# Editing a nanobody against Srp19

The binder covers a patch of Srp19 made of one helix and the strand and loops beside it. The target is a signal recognition particle protein from a Candidatus Bathyarchaeota archaeon, and the binder is a 112-residue nanobody. All structures and effects come from comparing computer predictions, and none is measured.

Target sequence: MRKKRRLVFWPAYFESNNTRGEGRRVPKAQAIRSVSIGELYRAAEELELNPELKPSSAYTKKPWDRTGSVIVNKAKSKTLTTTEIASRIRSNRSKR

Starting binder: EVQLVESGGGLVQAGGSLRLSCVASGITEERSLNAWYRQPPGNERDWVATISRKSTYYADSVKGRFTVSRDNAKNTLYLQMNSLEPEDTATYYCWDMDRNIWGQGTLVTVSS

Predicted complex (target, then binder):
């Protein structure tokens, strides 16, 4: 018998302009300014997390801002996965 | 300096079809996520469809009637709208989700 667990990621988790009370879940030094749902999704794709997009969903802490969210199956802790995604987004920006 | 320009809107009778285009200029990398939204008169902007590298996604209200697609060589996003209903009347906007850039919109009016 197998349980499937899913992780939900929001752009707000990675946003350097957010406080932790506003939903940031990485240290400010690891955060990204004005992060988009597309950058989040692309990072998850490149990390081979097989992301599913939930368009037009709203993060509970920012219900007025329907940015969408990205869902992956849990393979590692949410904390580790969050850090890897943040690192990948930062890496992708430096290649610009 | 990325710009998005929608076109293809107009007046159409219920049951009819329209194809919207959104041409992006200034794009130098392959696009990952693009979307169509619409704003009915007097209402907020509503999600219509999204296209990723692997998948397409649709709002329940348009499934089976609308098809999103894109031509990466032309940096053009399309929305094929069939079986149009008066409730589809709105200004339609394209969104480059990678860069968080919106177009200016194209009006679609569906008459009964």

Numbering runs sequentially along each chain rather than following an antibody scheme. The target's helix presents Ile37, Gly38, Glu39, Tyr41, Arg42 and Glu45, with Ser36 just before it. Glu52 and Leu53 lie on the strand, flanked by loop residues Asn50, Pro51, Pro55 and Ser56.

At the start, the binder's Met97 and Asp98 meet the beginning of the helix, and its Leu33 lies between helix and strand. Binder Arg53 pairs with target Glu45, while binder Trp47 and Tyr57 cover the area around target Pro55. Each round edits the best design so far and is compared with it.

## 1. Ser32Ala + Thr50Asp

In CDR1, Ser32 grazes target Tyr41, Arg42 and Glu45. In CDR2, Thr50 grazes target Leu53 and Pro55. The predicted effect of the pair is unfavorable for binding.

The variant cannot be placed reliably on the target and is dropped. A carboxylate beside nonpolar residues may be costly, but the two edits cannot be separated here.

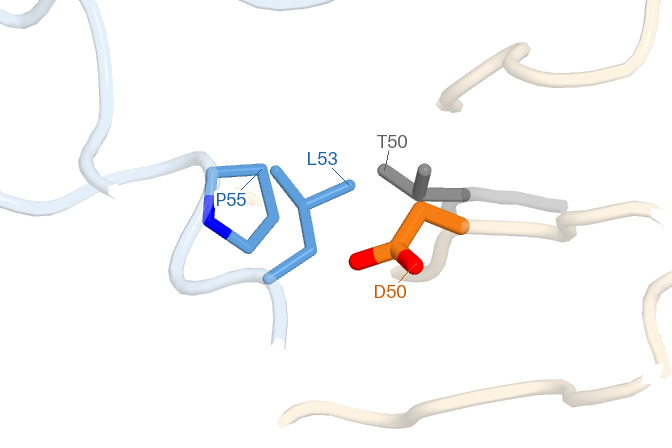
Thr50Asp near target Leu53 and Pro55, with the old side chain gray, the new one orange and target residues blue. Dashes in these pictures mark polar contacts in a single prediction; the discussion ignores those that don't recur across predictions.

## 2. Tyr57Arg

Tyr57 in CDR2 rests against target Leu53 and Pro55. The computed call for arginine: no real difference.

Arginine only brushes target Pro51 and Glu52, and the binder repositions. Binder Tyr37 now meets target Pro55, while binder Leu33 leaves target Gly38. The new contact may offset the losses. Tyrosine stays.

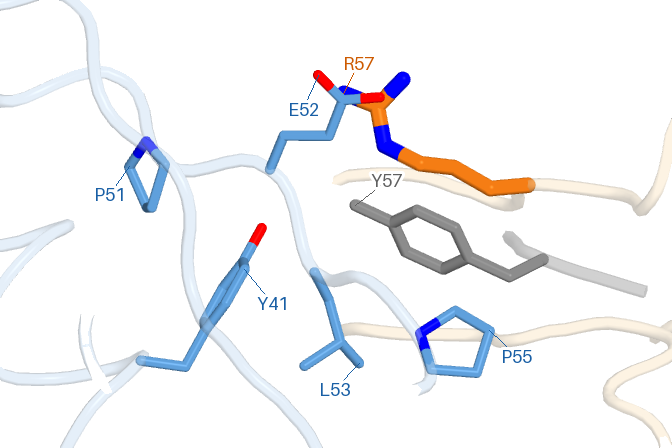
Tyr57Arg with target Tyr41, Pro51, Glu52, Leu53 and Pro55.

## 3. Glu29Thr

Glu29 in CDR1 lightly touches target Arg42 and Arg96. With threonine here, the binder is expected to bind more weakly than the best design so far.

No dependable complex emerges, and glutamate stays. Its negative charge probably complements the arginines even without close contact.

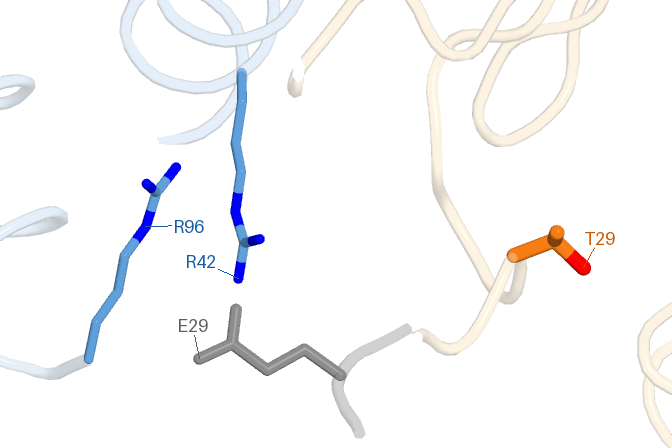
Glu29Thr laid onto the earlier design's pose, with target Arg42 and Arg96.

## 4. Arg53Gly

Arg53 in CDR2 forms a salt bridge with target Glu45 but also sits near the like charge of target Arg42. With glycine, predicted binding is down.

The binder's placement becomes uncertain, so arginine stays. Losing the salt bridge, and perhaps loosening the loop, seems to outweigh any relief from repulsion.

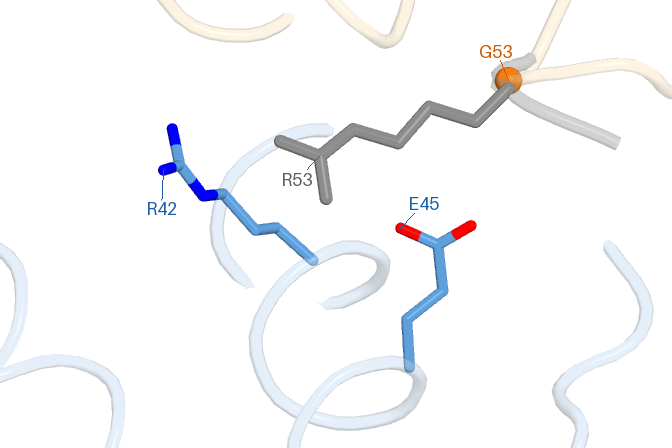
Arg53Gly laid onto the earlier design's pose, with target Arg42 and Glu45.

## 5. Leu33Trp

Leu33 in CDR1 nestles against target Gly38, Tyr41 and Leu53. The modelled effect of tryptophan is unfavorable.

The prediction settles on no trustworthy arrangement. The indole ring is probably too large for the space between helix and strand, and leucine stays.

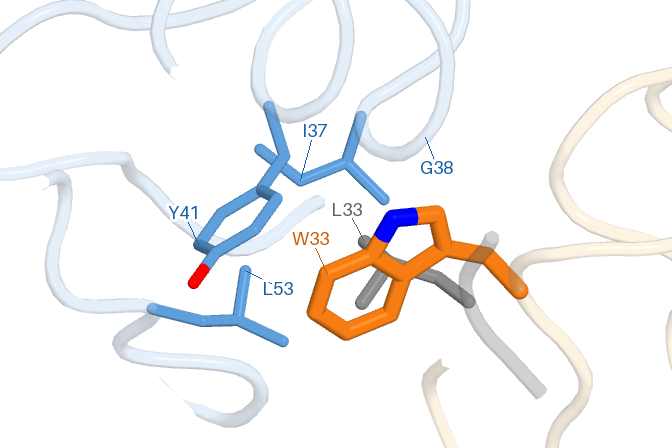
Leu33Trp with target Ile37, Gly38, Tyr41 and Leu53.

## 6. Ser55Arg

Ser55 in CDR2 has no consistent contact with the target. The computed call for arginine: better.

Arginine makes no consistent contact either. Elsewhere, binder Ser32 gains a hydrogen bond to target Glu45, while binder Leu33 and Met97 lose their packing with target Gly38 and Ile37, respectively. These contacts do not readily explain the gain. Ser55Arg is carried forward.

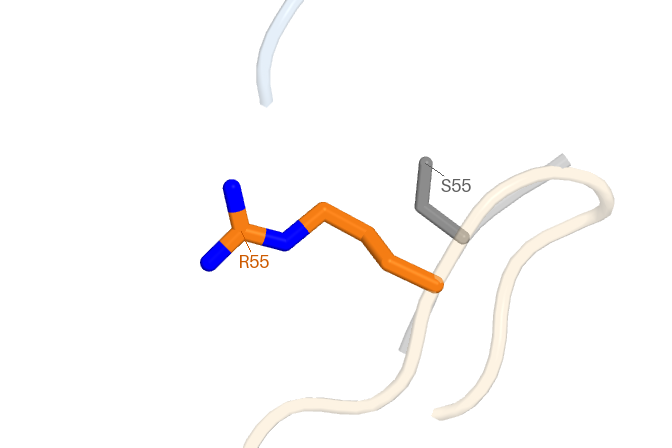
Ser55Arg, with no target residue close enough to be drawn.

## 7. Arg31Lys

Arg31 in CDR1 makes no lasting contact with the target. The lysine variant is predicted to bind about as strongly as the best design so far.

Lysine grazes target Arg42, and binder Arg99 is no longer close to that same residue. Exchanging one positive side chain for another at the edge of the site probably changes little. Arginine stays.

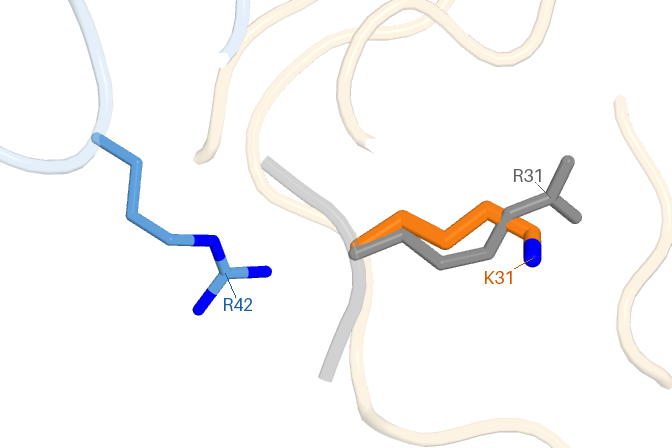
Arg31Lys with target Arg42.

## 8. Tyr57Val

Tyr57 still lies against target Leu53 and Pro55. With valine, expected binding is down.

Valine makes no steady contact, and the binder moves. Target Glu45 loses its hydrogen bond from binder Ser32 and its salt bridge with binder Arg53, gaining contact with binder Lys54 instead. Since arginine is tolerated at position 57, reach may matter more than an aromatic ring. Tyrosine stays.

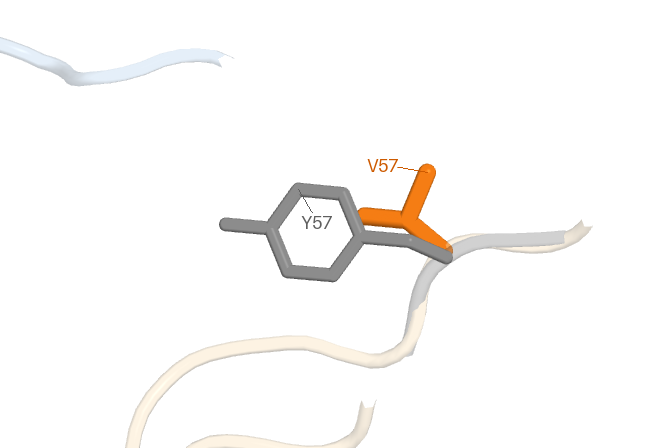
Tyr57Val with the old binder laid onto the new pose and no target residue close enough to be drawn.

## 9. Asn100Gln

Asn100 in CDR3 sits against target Ser36. The predicted effect of glutamine is unfavorable.

The complex can no longer be modelled with confidence, and asparagine stays. A longer amide may fit poorly here, though the contacts give no clear explanation.

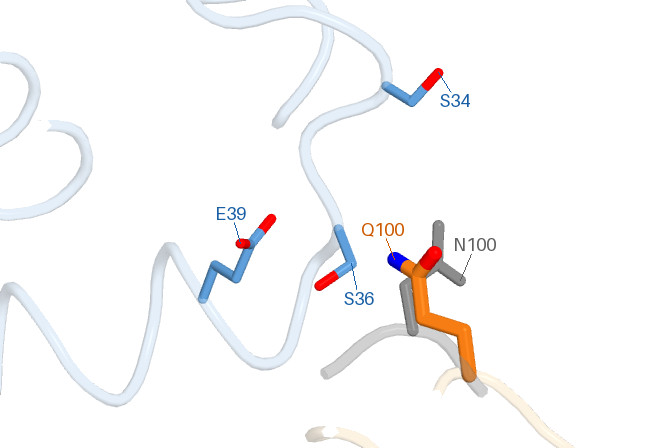
Asn100Gln with target Ser34, Ser36 and Glu39.

## 10. Arg53Lys

Arg53 still pairs with target Glu45, close to target Arg42. The modelled call for lysine: worse.

Lysine only skims Glu45, and the salt bridge between binder Asp98 and target Arg42 also disappears. Positive charge alone seems insufficient, perhaps because the pairing needs arginine's reach and broad guanidinium group. Arginine stays.

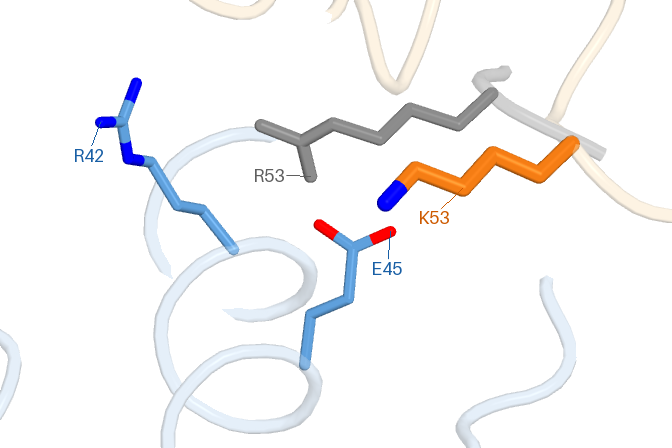
Arg53Lys with target Arg42 and Glu45.

## 11. Arg53Tyr + Lys54Asn

In CDR2, Arg53 bridges to target Glu45 and Lys54 hydrogen-bonds to target Asn50. This variant is predicted to bind more weakly than the best design so far.

It finds no reliable position and is dropped. The result fits the other replacements of Arg53, although Lys54Asn may contribute too.

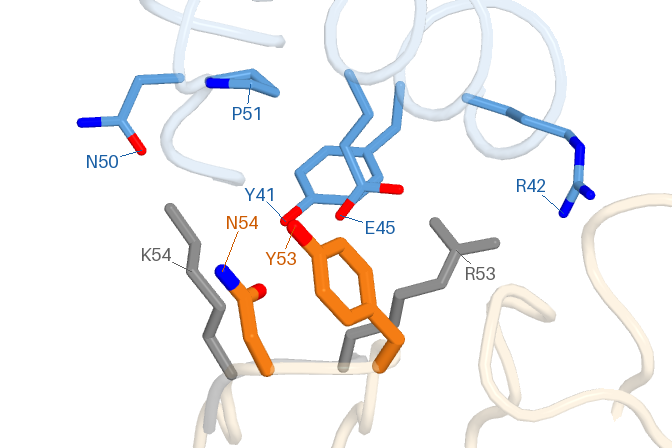
Arg53Tyr + Lys54Asn with target Tyr41, Arg42, Glu45, Asn50 and Pro51.

## 12. Asp98Glu

Asp98 in CDR3 has a salt bridge with target Arg42 and a backbone hydrogen bond to target Arg96. With glutamate, computed binding is up.

Glu98 keeps the salt bridge, lies against target Gly38 and Arg42, and makes its backbone hydrogen bond to target Ser36. Binder Met97 regains target Ile37, and binder Arg99 is no longer near the like-charged Arg42. The extra methylene probably lets the acid reach its partner while the loop settles against the helix. Asp98Glu is carried forward.

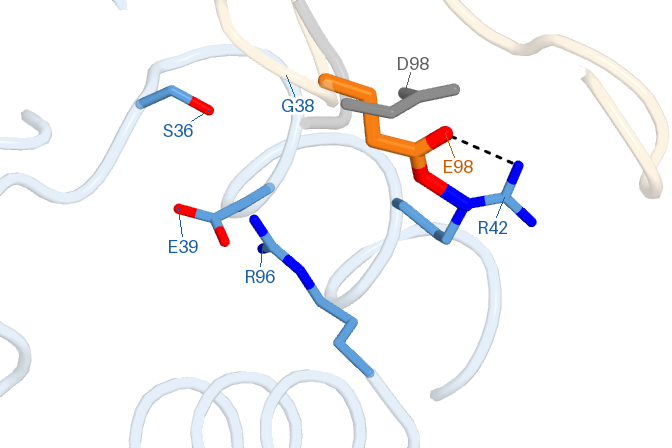
Asp98Glu with target Ser36, Gly38, Glu39, Arg42 and Arg96.

## 13. Arg31Gln + Ser52Phe

Arg31 now brushes target Arg42, and Ser52 in CDR2 touches target Tyr41. The predicted effect of the pair is unfavorable.

Gln31 makes a backbone hydrogen bond to Arg42, and Phe52 spreads over target Tyr41, Arg42 and Glu45. However, hydrogen bonds vanish between binder Glu30 and target Arg42, binder Ser32 and target Glu45, and binder Tyr57 and the target Leu53 backbone. The ring may crowd the helix, but neither edit is isolated. Both are dropped.

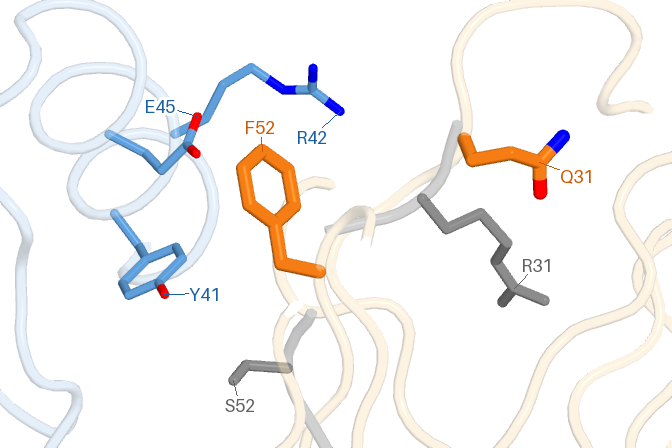
Arg31Gln + Ser52Phe with target Tyr41, Arg42 and Glu45.

## 14. Ser52Gly

Ser52 rests against target Tyr41. The computed call for glycine: essentially no difference.

Glycine gives up that contact, which suggests that the serine side chain contributes little in this design. Serine stays.

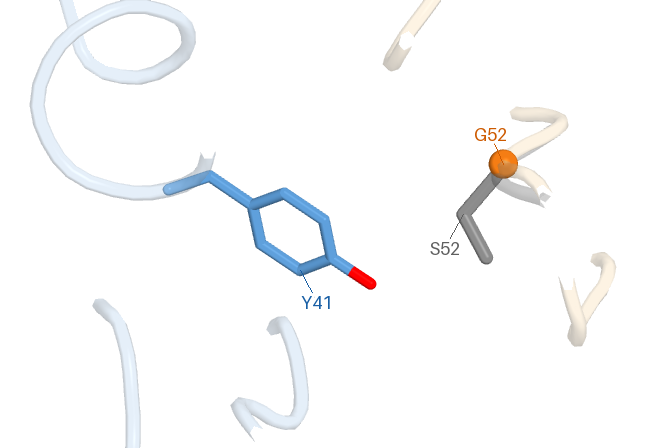
Ser52Gly with target Tyr41.

## 15. Thr50Phe

Thr50 now sits against target Leu53. The phenylalanine variant is expected to bind more weakly than the best design so far.

The ring contacts target Tyr41 and Leu53. Binder Leu33 leaves target Leu53 and picks up target Arg42, while binder Met97 gains packing with target Gly38. The hydrogen bonds from binder Glu30 and Ser32 to the helix are lost. The ring appears to displace useful contacts without adding a polar one, and threonine stays.

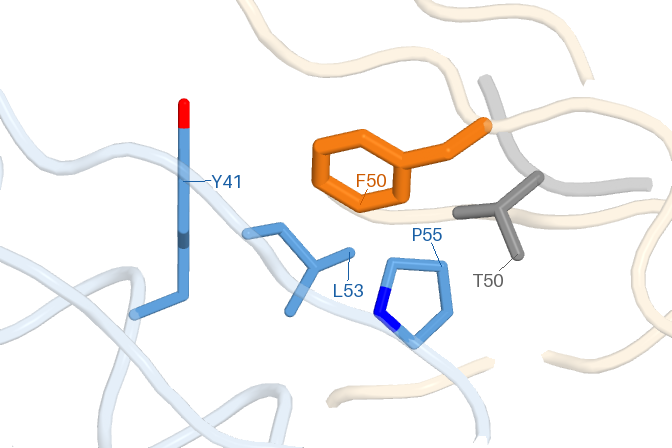
Thr50Phe with target Tyr41, Leu53 and Pro55.

## 16. Arg31Ser + Ser32Ala

In CDR1, Arg31 grazes target Arg42 and Ser32 hydrogen-bonds to target Glu45. For the pair, predicted binding is up by a large margin.

Ser31 still only grazes Arg42, while Ala32 gives up the hydrogen bond and presses against Arg42. Binder Leu33 gains target Ile37 and Gly38, and binder Arg55 now lies along target Glu52. Smaller side chains and less positive charge may let CDR1 sit closer to the helix, though neither edit can be credited alone.

Both are carried forward. The presence of Ser32Ala here points to Thr50Asp as the likelier problem in round 1, although the surrounding design differs.

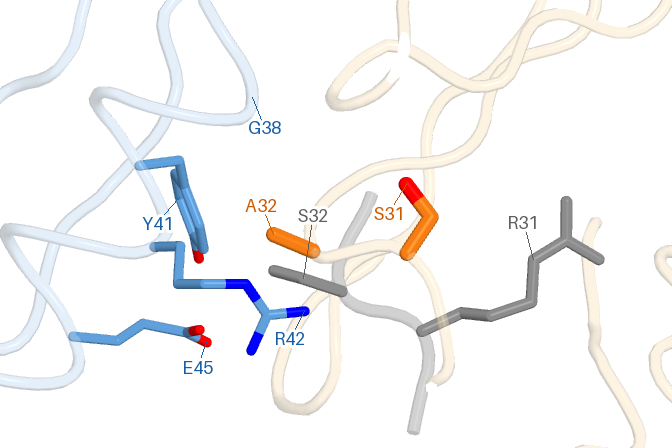
Arg31Ser + Ser32Ala with target Gly38, Tyr41, Arg42 and Glu45.

## 17. Thr50Tyr

Thr50 remains against target Leu53. The modelled effect of tyrosine is about neutral.

Tyr50 covers target Leu53 and Pro55 and hydrogen-bonds to the Leu53 backbone. Binder Tyr37 also gains a hydrogen bond to target Ser56. The hydroxyl may compensate for the ring's bulk in a way phenylalanine cannot, but CDR1 has also changed since that round. Threonine stays.

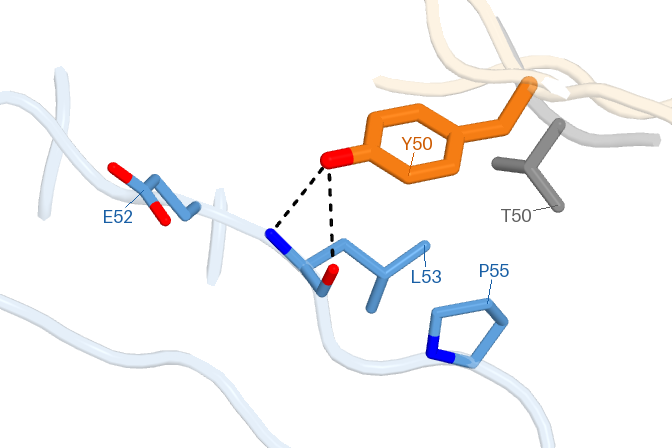
Thr50Tyr with target Glu52, Leu53 and Pro55.

## 18. Leu33Val

Leu33 now touches target Ile37, Gly38, Tyr41 and Leu53. The predicted call for valine: worse.

Valine keeps only Tyr41 and Leu53. Binder Thr50 loses target Leu53, and binder Arg55 loses its hydrogen bond to the target Pro51 backbone. Valine seems too short for this space, just as tryptophan seems too large. Leucine stays.

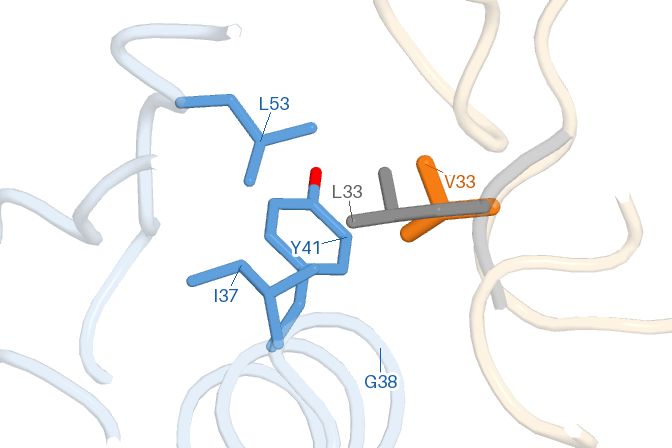
Leu33Val with target Ile37, Gly38, Tyr41 and Leu53.

## The resulting design

The best design overall comes from round 16 and carries Arg31Ser + Ser32Ala + Ser55Arg + Asp98Glu. It is predicted to bind far better than the start, with a confidently modelled interface.

Final binder: EVQLVESGGGLVQAGGSLRLSCVASGITEESALNAWYRQPPGNERDWVATISRKRTYYADSVKGRFTVSRDNAKNTLYLQMNSLEPEDTATYYCWDMERNIWGQGTLVTVSS

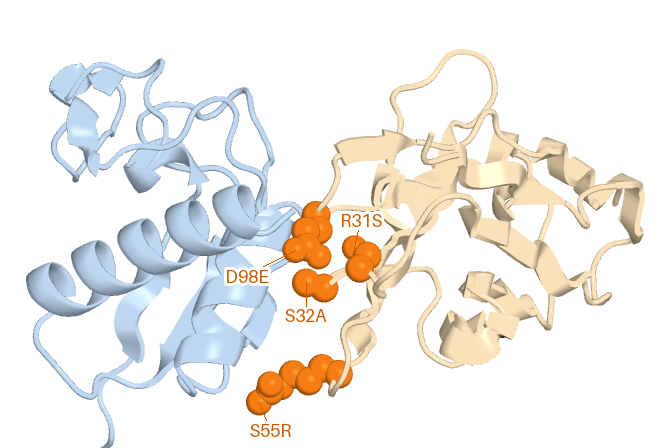
The whole final complex, with the target pale blue, the binder pale orange and side chains that differ from the start as orange spheres.

## What this target wants from a binder

Around target Arg42, the predictions favor acidic and small residues. Binder Glu29 and Glu98 form salt bridges with it, Glu30 adds a backbone hydrogen bond, and Ala32 lies against it. Glutamate does better than aspartate at position 98, and serine and alanine are favored as a pair at 31 and 32.

Between helix and strand, they favor a medium-sized nonpolar side chain, with binder Leu33 spanning target Ile37, Gly38, Tyr41 and Leu53. Beside it, binder Met97 holds the start of the helix through packing and backbone hydrogen bonds.

Along the target's strand and loops, binder Trp47, Thr50, Arg55 and Tyr57 supply the cover. The predictions favor arginine over serine at 55, a long side chain at 57, and threonine or tyrosine at 50. Serine or glycine suffices at 52. They also favor keeping binder Arg53 and Asn100, although neither is among the final design's main contacts.

The changes to avoid are removing the acid at 29, using tryptophan or valine at 33, putting phenylalanine at 50 and shortening 57 to valine. Aspartate at 50 and phenylalanine at 52 are also suspect, though each appears only alongside another edit. Added contacts from a bulky side chain are not enough to improve predicted binding when existing hydrogen bonds are lost with them.